User: The target is an RND family efflux transporter MFP subunit from Acidithiobacillaceae.

Target sequence: MRTRFSGGKILAWGCCLCLLFAGSAEAEVSALVKVTPARMMSMADQLRVYGTVEFAPEDGRTIVLPAETLVSQVLVAAGQRVKQGQPMLQVQPSVGDQLQLKQAEIGLKFAIADQHRVANLRQRQLATNSQLQTADQSLARARAALQDIQLRLQQLKNGQVSAPINGVVTIVHVHQGDLVPAGQPLLSLSTGNALRVLLGVEPGILPRIHVGDSVSLLPVYGGQAPVQGKVSQIYSQIDPQTRLAQVVVPLPASPDLLPGAMLQAEIVLHHQRVIAVPESAVLQQDGRSYCFVDVAGKAQKRWIDTGWQQAGWIAVKQGLSAGDPVVSLGNYELKAGMALRVEGKS

Starting minibinder: SNEEIMRYKREIKRLRKELERLAKERAEAVAKGDNEKVKEVLKEVEELYKKVRKVYRKVRDKGLRKRAKEIIIILKLMNRYMRKYLESLQ

This is the structural model for those sequences.
Amino acid sequence: MRTRFSGGKILAWGCCLCLLFAGSAEAEVSALVKVTPARMMSMADQLRVYGTVEFAPEDGRTIVLPAETLVSQVLVAAGQRVKQGQPMLQVQPSVGDQLQLKQAEIGLKFAIADQHRVANLRQRQLATNSQLQTADQSLARARAALQDIQLRLQQLKNGQVSAPINGVVTIVHVHQGDLVPAGQPLLSLSTGNALRVLLGVEPGILPRIHVGDSVSLLPVYGGQAPVQGKVSQIYSQIDPQTRLAQVVVPLPASPDLLPGAMLQAEIVLHHQRVIAVPESAVLQQDGRSYCFVDVAGKAQKRWIDTGWQQAGWIAVKQGLSAGDPVVSLGNYELKAGMALRVEGKS
Amino acid sequence: SNEEIMRYKREIKRLRKELERLAKERAEAVAKGDNEKVKEVLKEVEELYKKVRKVYRKVRDKGLRKRAKEIIIILKLMNRYMRKYLESLQ
């Protein structure tokens, strides 16, 4: 080589030197690969979330009484099934109303006795017609007073509150010995005919879920076939205890789905048109994804931003275009700039 | 390290099995109306939550962190449900 710098024959030496490059080492370094074009595909992500089964609130019924009520005994518990007509509480009027009833009864007894006495004296001409009329009016007022208190207490007549329907006790609002004001809840029931699941969803993924999305539901502890449902409602409020948003999926009643059961849900999100590559084409380096693309017969390393995968394909969010010839096999040994021998091409 | 990853993988698997046991015990206790058992399970759920949170803070592997987070979410939902259930008995 050092003798090649003599004289003005450098161009001729360069041409001779180029002819001596036959069989260079770079013709020796190539890899046999399989290339698959990146494709535009319609793919749907699935989102795994969890939730609890509860009674549908529209099947709820609250038991109240129109009079102040002393609860003498509670006969049912939350979660208990009841039949129509089954006693749920033993109750009685408040002490004040019991006293008021007793006073009205005593008042009537007195007015009856006095009217009888005056009527007897009137027959013997020892009382006036005016005195009889006054006694008759007092009796009429005493009867009306008793009837009034009796009517107000009529809904307590059998000393018990019975189930108006077949169902399940959801809430017991009272304890033994409670004095409950008129119109305040005593019990809450559900017919048990409709269930729903409240799915807990992290707020960051909530925008990806839409009403009508298909959902496959399975008990967390397993052993059952999946139940199918659809998202019916998305609550925009975040639960302060769980820090999760709630998504509602209605379900029919089932003996296998109990309120409080934990379910796993797979929500099928809307299909998106995405660029995708075979799973085998994607490599990892330092927590980043990359692939090799055939550019003029040489491997070009491309950093890519990947998404979900489906059926052996991985969605590529950034870094590729449709039709890009991505190395799908033989890529594990490649380095950037390496010559490619594509299987099935010359 | 690979030994540390395998150790946490086994621990997370154990914690998941404990979760599944508690979920089953809770469902059975509610069905029987055994409210003292429900209170017992609630305490165990709270203790398990603390254990899983501790593992979650230590684990750096993305896959294992995802598994631990799933357990945490399920325990939060169980806790919320059981507290509502017990409050309704008052």

Expert: The structures and binding outcomes here are all predictions, with no affinity measurements behind them.

User: What happens with R26L and Y81L together in the binder?

Expert: Predicted affinity falls sharply. R26 in helix 1 rests against target G260, while Y81 in helix 3 covers target T52 and G260 and hydrogen-bonds to the G260 backbone. With leucines, which cannot make that bond, the binder has no reliable placement. Neither replacement can be blamed alone, and the starting design remains the parent.

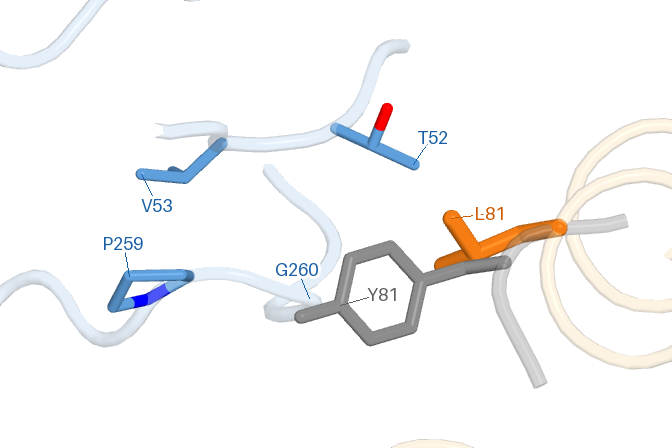
Y81L near target T52, V53, P259 and G260, with the old side chain gray, the new one orange and target residues blue. Each close-up shows one of several predicted models, with close polar atoms joined by dashes; the text counts only contacts that most of the models share.

User: What about E70D in helix 3?

Expert: This is a predicted gain. Glutamate only leans on target Y50, whereas aspartate also hydrogen-bonds to it, perhaps because the shorter chain positions the carboxylate better. This variant becomes the parent.

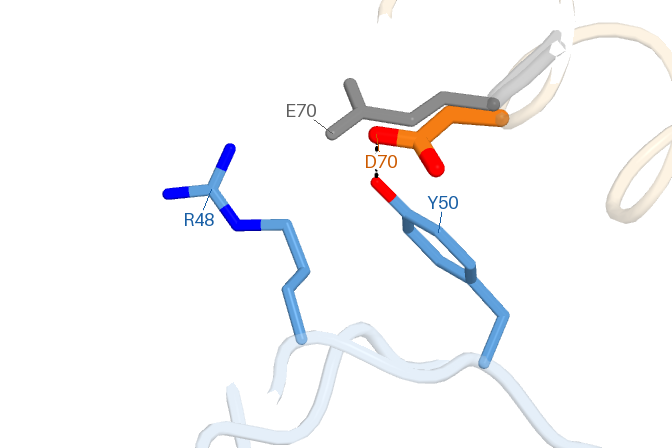
E70D beside target R48 and Y50.

User: And D70N?

Expert: Predicted affinity decreases, so D70 stays. Asparagine keeps both the contact and the hydrogen bond with target Y50, so these do not explain the loss. The negative charge may matter, with target R48 nearby.

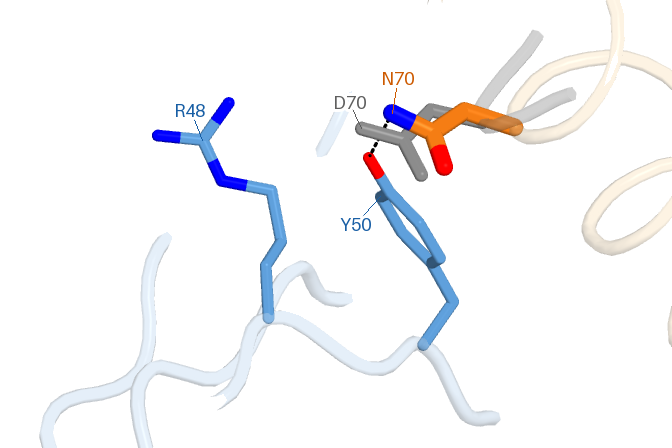
D70N with target R48 and Y50.

User: How do L19A in helix 1 and R53M in helix 2 fare together?

Expert: Predicted affinity is higher, and both carry forward. Neither position contacts the target consistently, before or after. Elsewhere, binder R16 gains hydrogen bonds to target Y50 and Q264, and binder E20 meets target V220. The effect seems indirect, perhaps a resettling of the helices, and cannot be credited to either replacement alone.

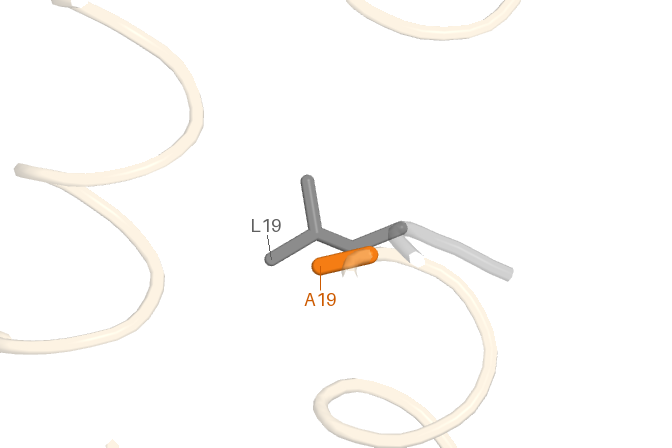
L19A, with no target residue close enough to draw.

User: What does I74D do in helix 3?

Expert: It brings a large predicted loss. The parent's isoleucine lies against target Y50, but with aspartate no dependable complex emerges. Burying a charge beside that ring is probably costly.

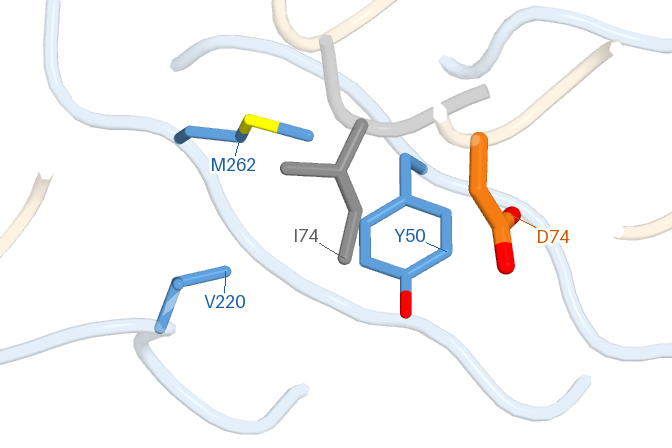
I74D among target Y50, V220 and M262.

User: And I74F?

Expert: Predicted affinity is far lower, so I74 stays. Phenylalanine reaches beyond target Y50 to V220 and M262, and binder A23 meets target Y221. However, binder D70 loses its hydrogen bond to Y50, E20 loses Y221, and L77 loses M262. The bulky ring seems to disturb its neighbors' fit.

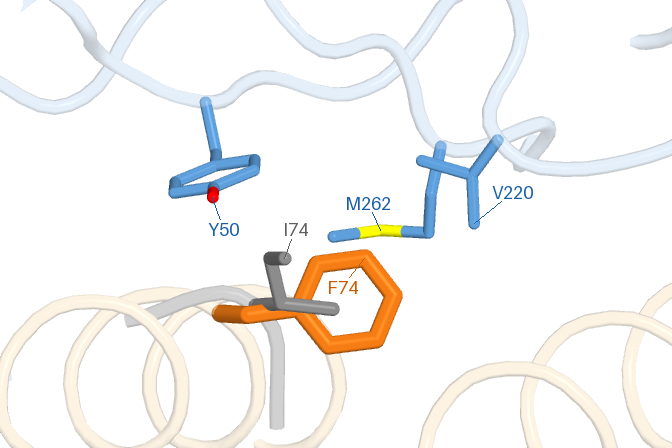
I74F among target Y50, V220 and M262.

User: What about E20R in helix 1?

Expert: The result is a predicted loss, and the parent stands. Glutamate lies along target V220 and Y221, while arginine only grazes V220. Binder R16 also loses both hydrogen bonds, and binder K24 leaves Y221. Arginine may fit this patch poorly.

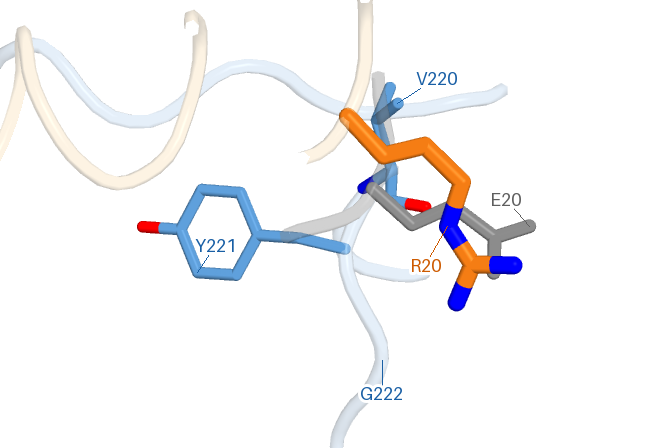
E20R near target V220, Y221 and G222.

User: What comes of V30T with L77V?

Expert: Predicted affinity is about the same, so neither is kept. In helix 1, position 30 loses a faint touch on target P259. In helix 3, the smaller valine retains target Y50 and M262 but trades G200 and L244 for G51. Other contacts shift both ways and may offset each other: binder R83 gains a salt bridge to target D239, for example, while binder R16 loses its bond to target Q264.

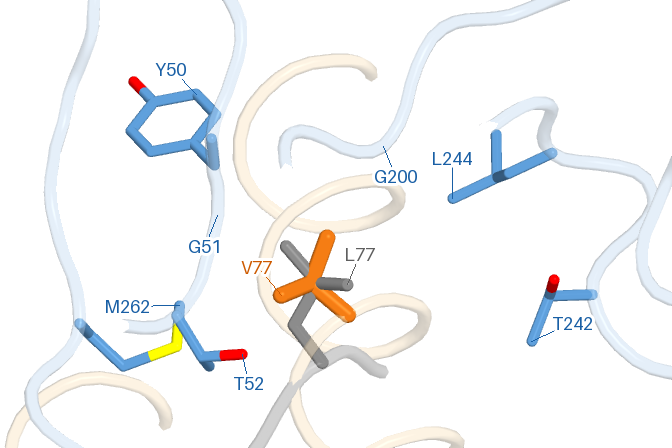
L77V with target Y50, G51, T52, G200, L244 and M262.

User: And A27M in helix 1?

Expert: There is no real predicted change, and A27 stays. Alanine skims target Y221 and A261, while methionine settles against both and adds L258. There is evidently room, but filling it brings no modelled benefit.

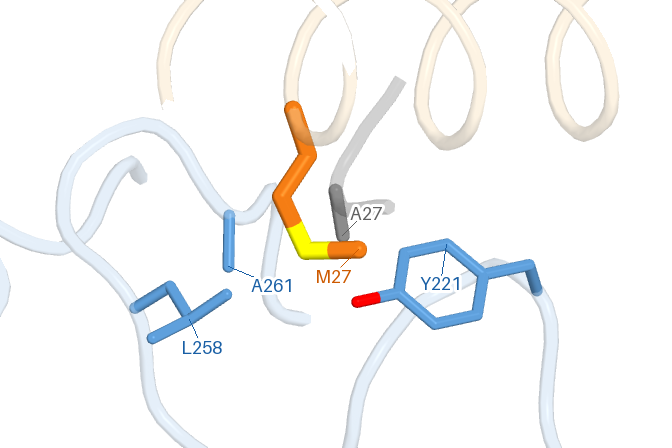
A27M beside target Y221, L258 and A261.

User: How does R26Q fare?

Expert: Predicted affinity increases, making this the parent. In this background arginine both touches target G260 and hydrogen-bonds to its backbone, and glutamine keeps just the bond. Binder A23 gains target M262, while binder L77 loses it and binder R80 loses target Q241. The contacts give no clear reason, though shedding arginine's charge or bulk may help.

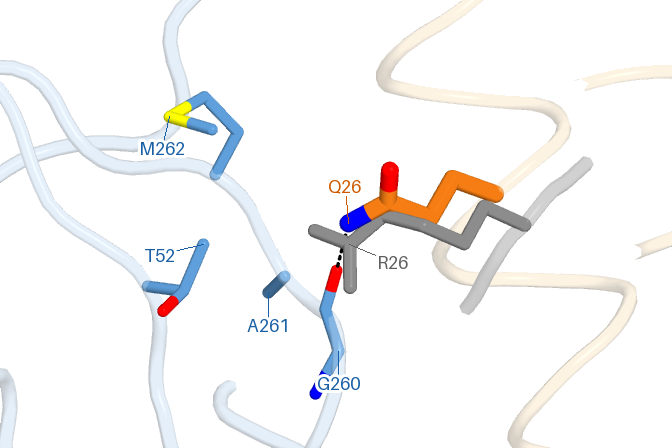
R26Q near target T52, G260, A261 and M262.

User: What about Q26M with D70E?

Expert: Predicted affinity holds level, and the parent is unchanged. Methionine gives up the hydrogen bond and only brushes target G260. Glutamate now both touches and hydrogen-bonds to target Y50, as aspartate does, which may be why its return is tolerated here.

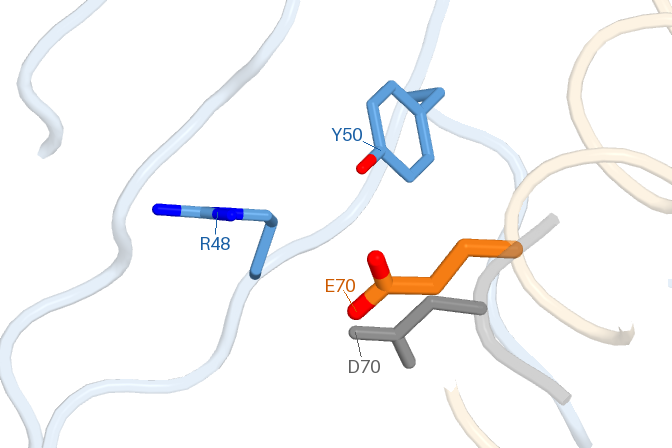
D70E beside target R48 and Y50.

User: And I73A with K76M, both in helix 3?

Expert: The pair makes little predicted difference and is not kept. Isoleucine rests on target E202, whereas alanine merely skims target Y50. Methionine stays against target T242 but lacks lysine's hydrogen bond to its backbone. Neither lost interaction appears essential.

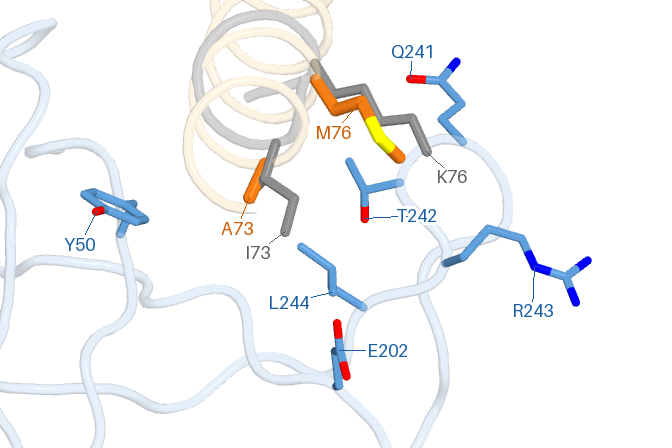
K76M and I73A near target Y50, E202, T242 and L244.

User: What does K76N do alone?

Expert: Predicted affinity is essentially unchanged. The shorter asparagine loses the hydrogen bond and hardly reaches target T242, suggesting that this position contributes little.

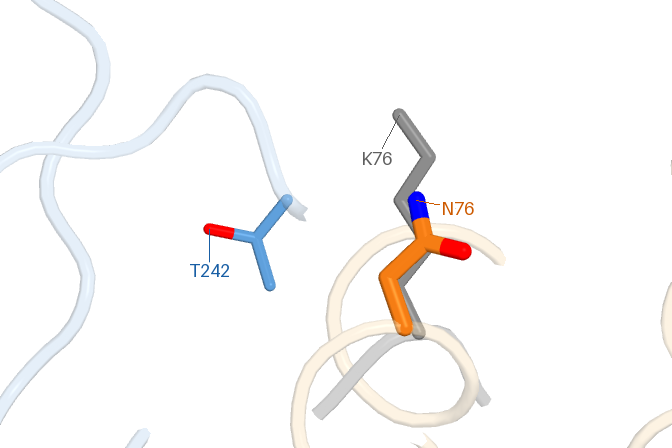
K76N next to target T242.

User: And K76R?

Expert: No predicted gain or loss stands out, so K76 remains. Arginine lies against target T242 without the hydrogen bond and brings its positive charge near target R243, at no evident cost. Binder L77 exchanges target G200 for T242.

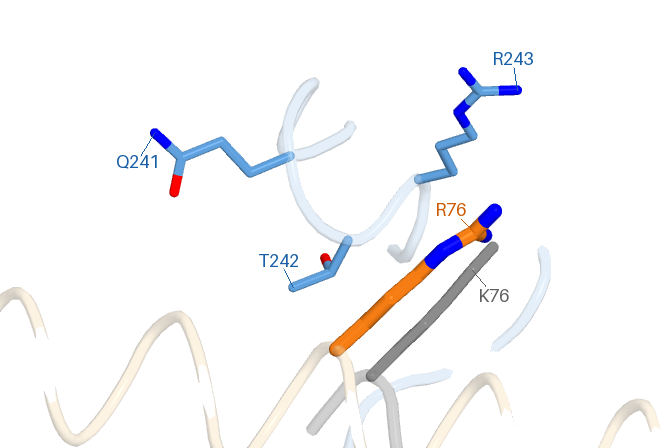
K76R near target Q241, T242 and R243.

User: How about Q26V with L89M?

Expert: Predicted affinity matches the parent's, and neither is adopted. Valine only grazes target G260, and binder A23 loses target M262. At the end of helix 3, position 89 gives up a marginal contact with target A78. The hydrogen bond from position 26 again looks dispensable.

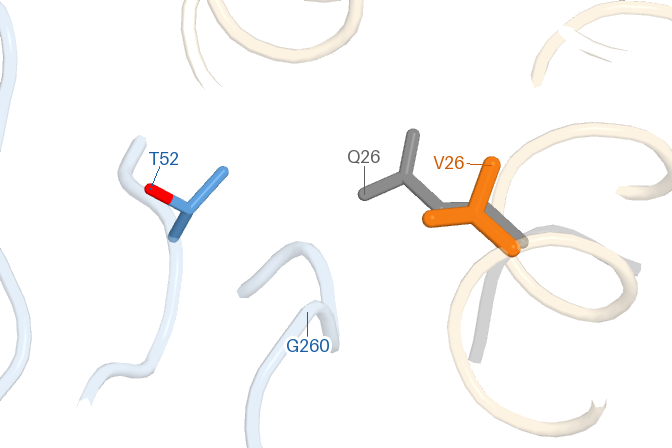
Q26V beside target T52 and G260.

User: What happens with E20K?

Expert: Predicted affinity stays about level, and E20 is retained. Lysine loosens the contacts with target V220 and Y221, binder R16 loses both hydrogen bonds, and binder L77 regains target M262. Neither positive charge nor those lost bonds alone, then, seems to explain the predicted loss with E20R.

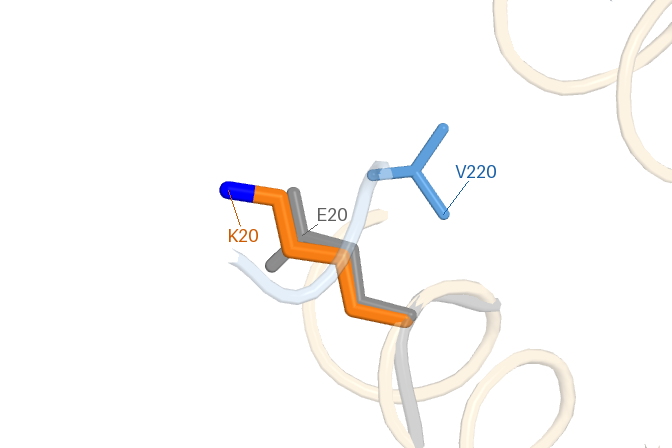
E20K near target V220, with the old binder laid onto the new pose.

User: And R16I in helix 1?

Expert: It is neutral for predicted affinity and is not carried forward. Isoleucine gives up arginine's hydrogen bonds to target Y50 and Q264 and has no lasting target contact, while binder E20 loses target V220. Those bonds are therefore unlikely to explain the predicted gain from L19A with R53M.

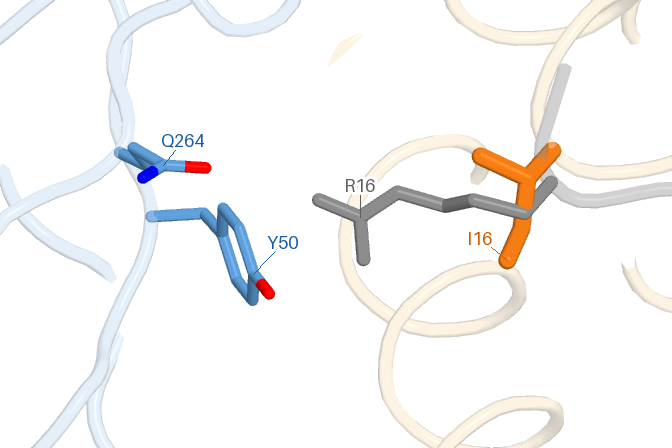
R16I with target Y50 and Q264.

User: Which design is best overall, and what does this target want?

Expert: The best carries L19A, R26Q, R53M and E70D. Its predicted affinity is far higher than the starting design's, and its interface is modelled with confidence.

Final sequence: SNEEIMRYKREIKRLRKEAERLAKEQAEAVAKGDNEKVKEVLKEVEELYKKVMKVYRKVRDKGLRKRAKDIIIILKLMNRYMRKYLESLQ

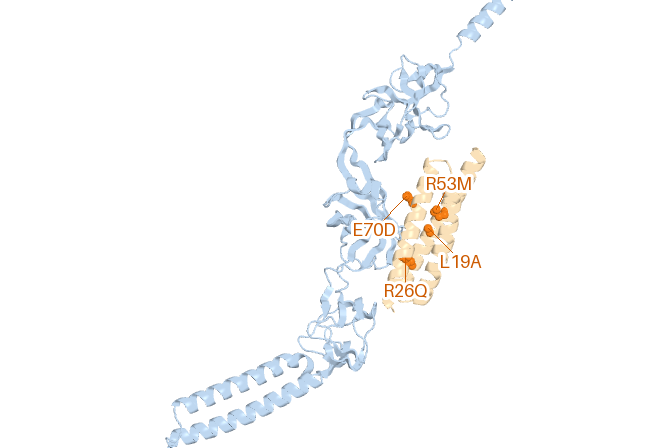
The whole final complex, with the target pale blue, the binder pale orange and side chains that differ from the start as orange spheres.

The predictions favor an interface built around binder helix 3 and target Y50. Against that ring, they prefer a compact hydrophobic isoleucine at binder position 74 and an acidic hydrogen-bond partner at 70, with aspartate the best-supported choice. Binder L77 adds nonpolar contact, and valine there is tolerated alongside V30T. Binder Y81, on target T52 and G260, seems worth keeping, although it is never replaced alone. Binder M78 against target M262 and the salt bridges from binder K69 to target E202 and binder R80 to target D239 complete this face, but go untested.

On helix 1, the predictions favor glutamine over arginine at 26, and other uncharged residues are tolerated in paired replacements. A19 and M53 are supported only as a pair. Binder positions 16, 27, 73 and 76 appear permissive. The replacements to avoid are aspartate or phenylalanine at 74, asparagine at 70, arginine at 20, and leucines at 26 and 81 together.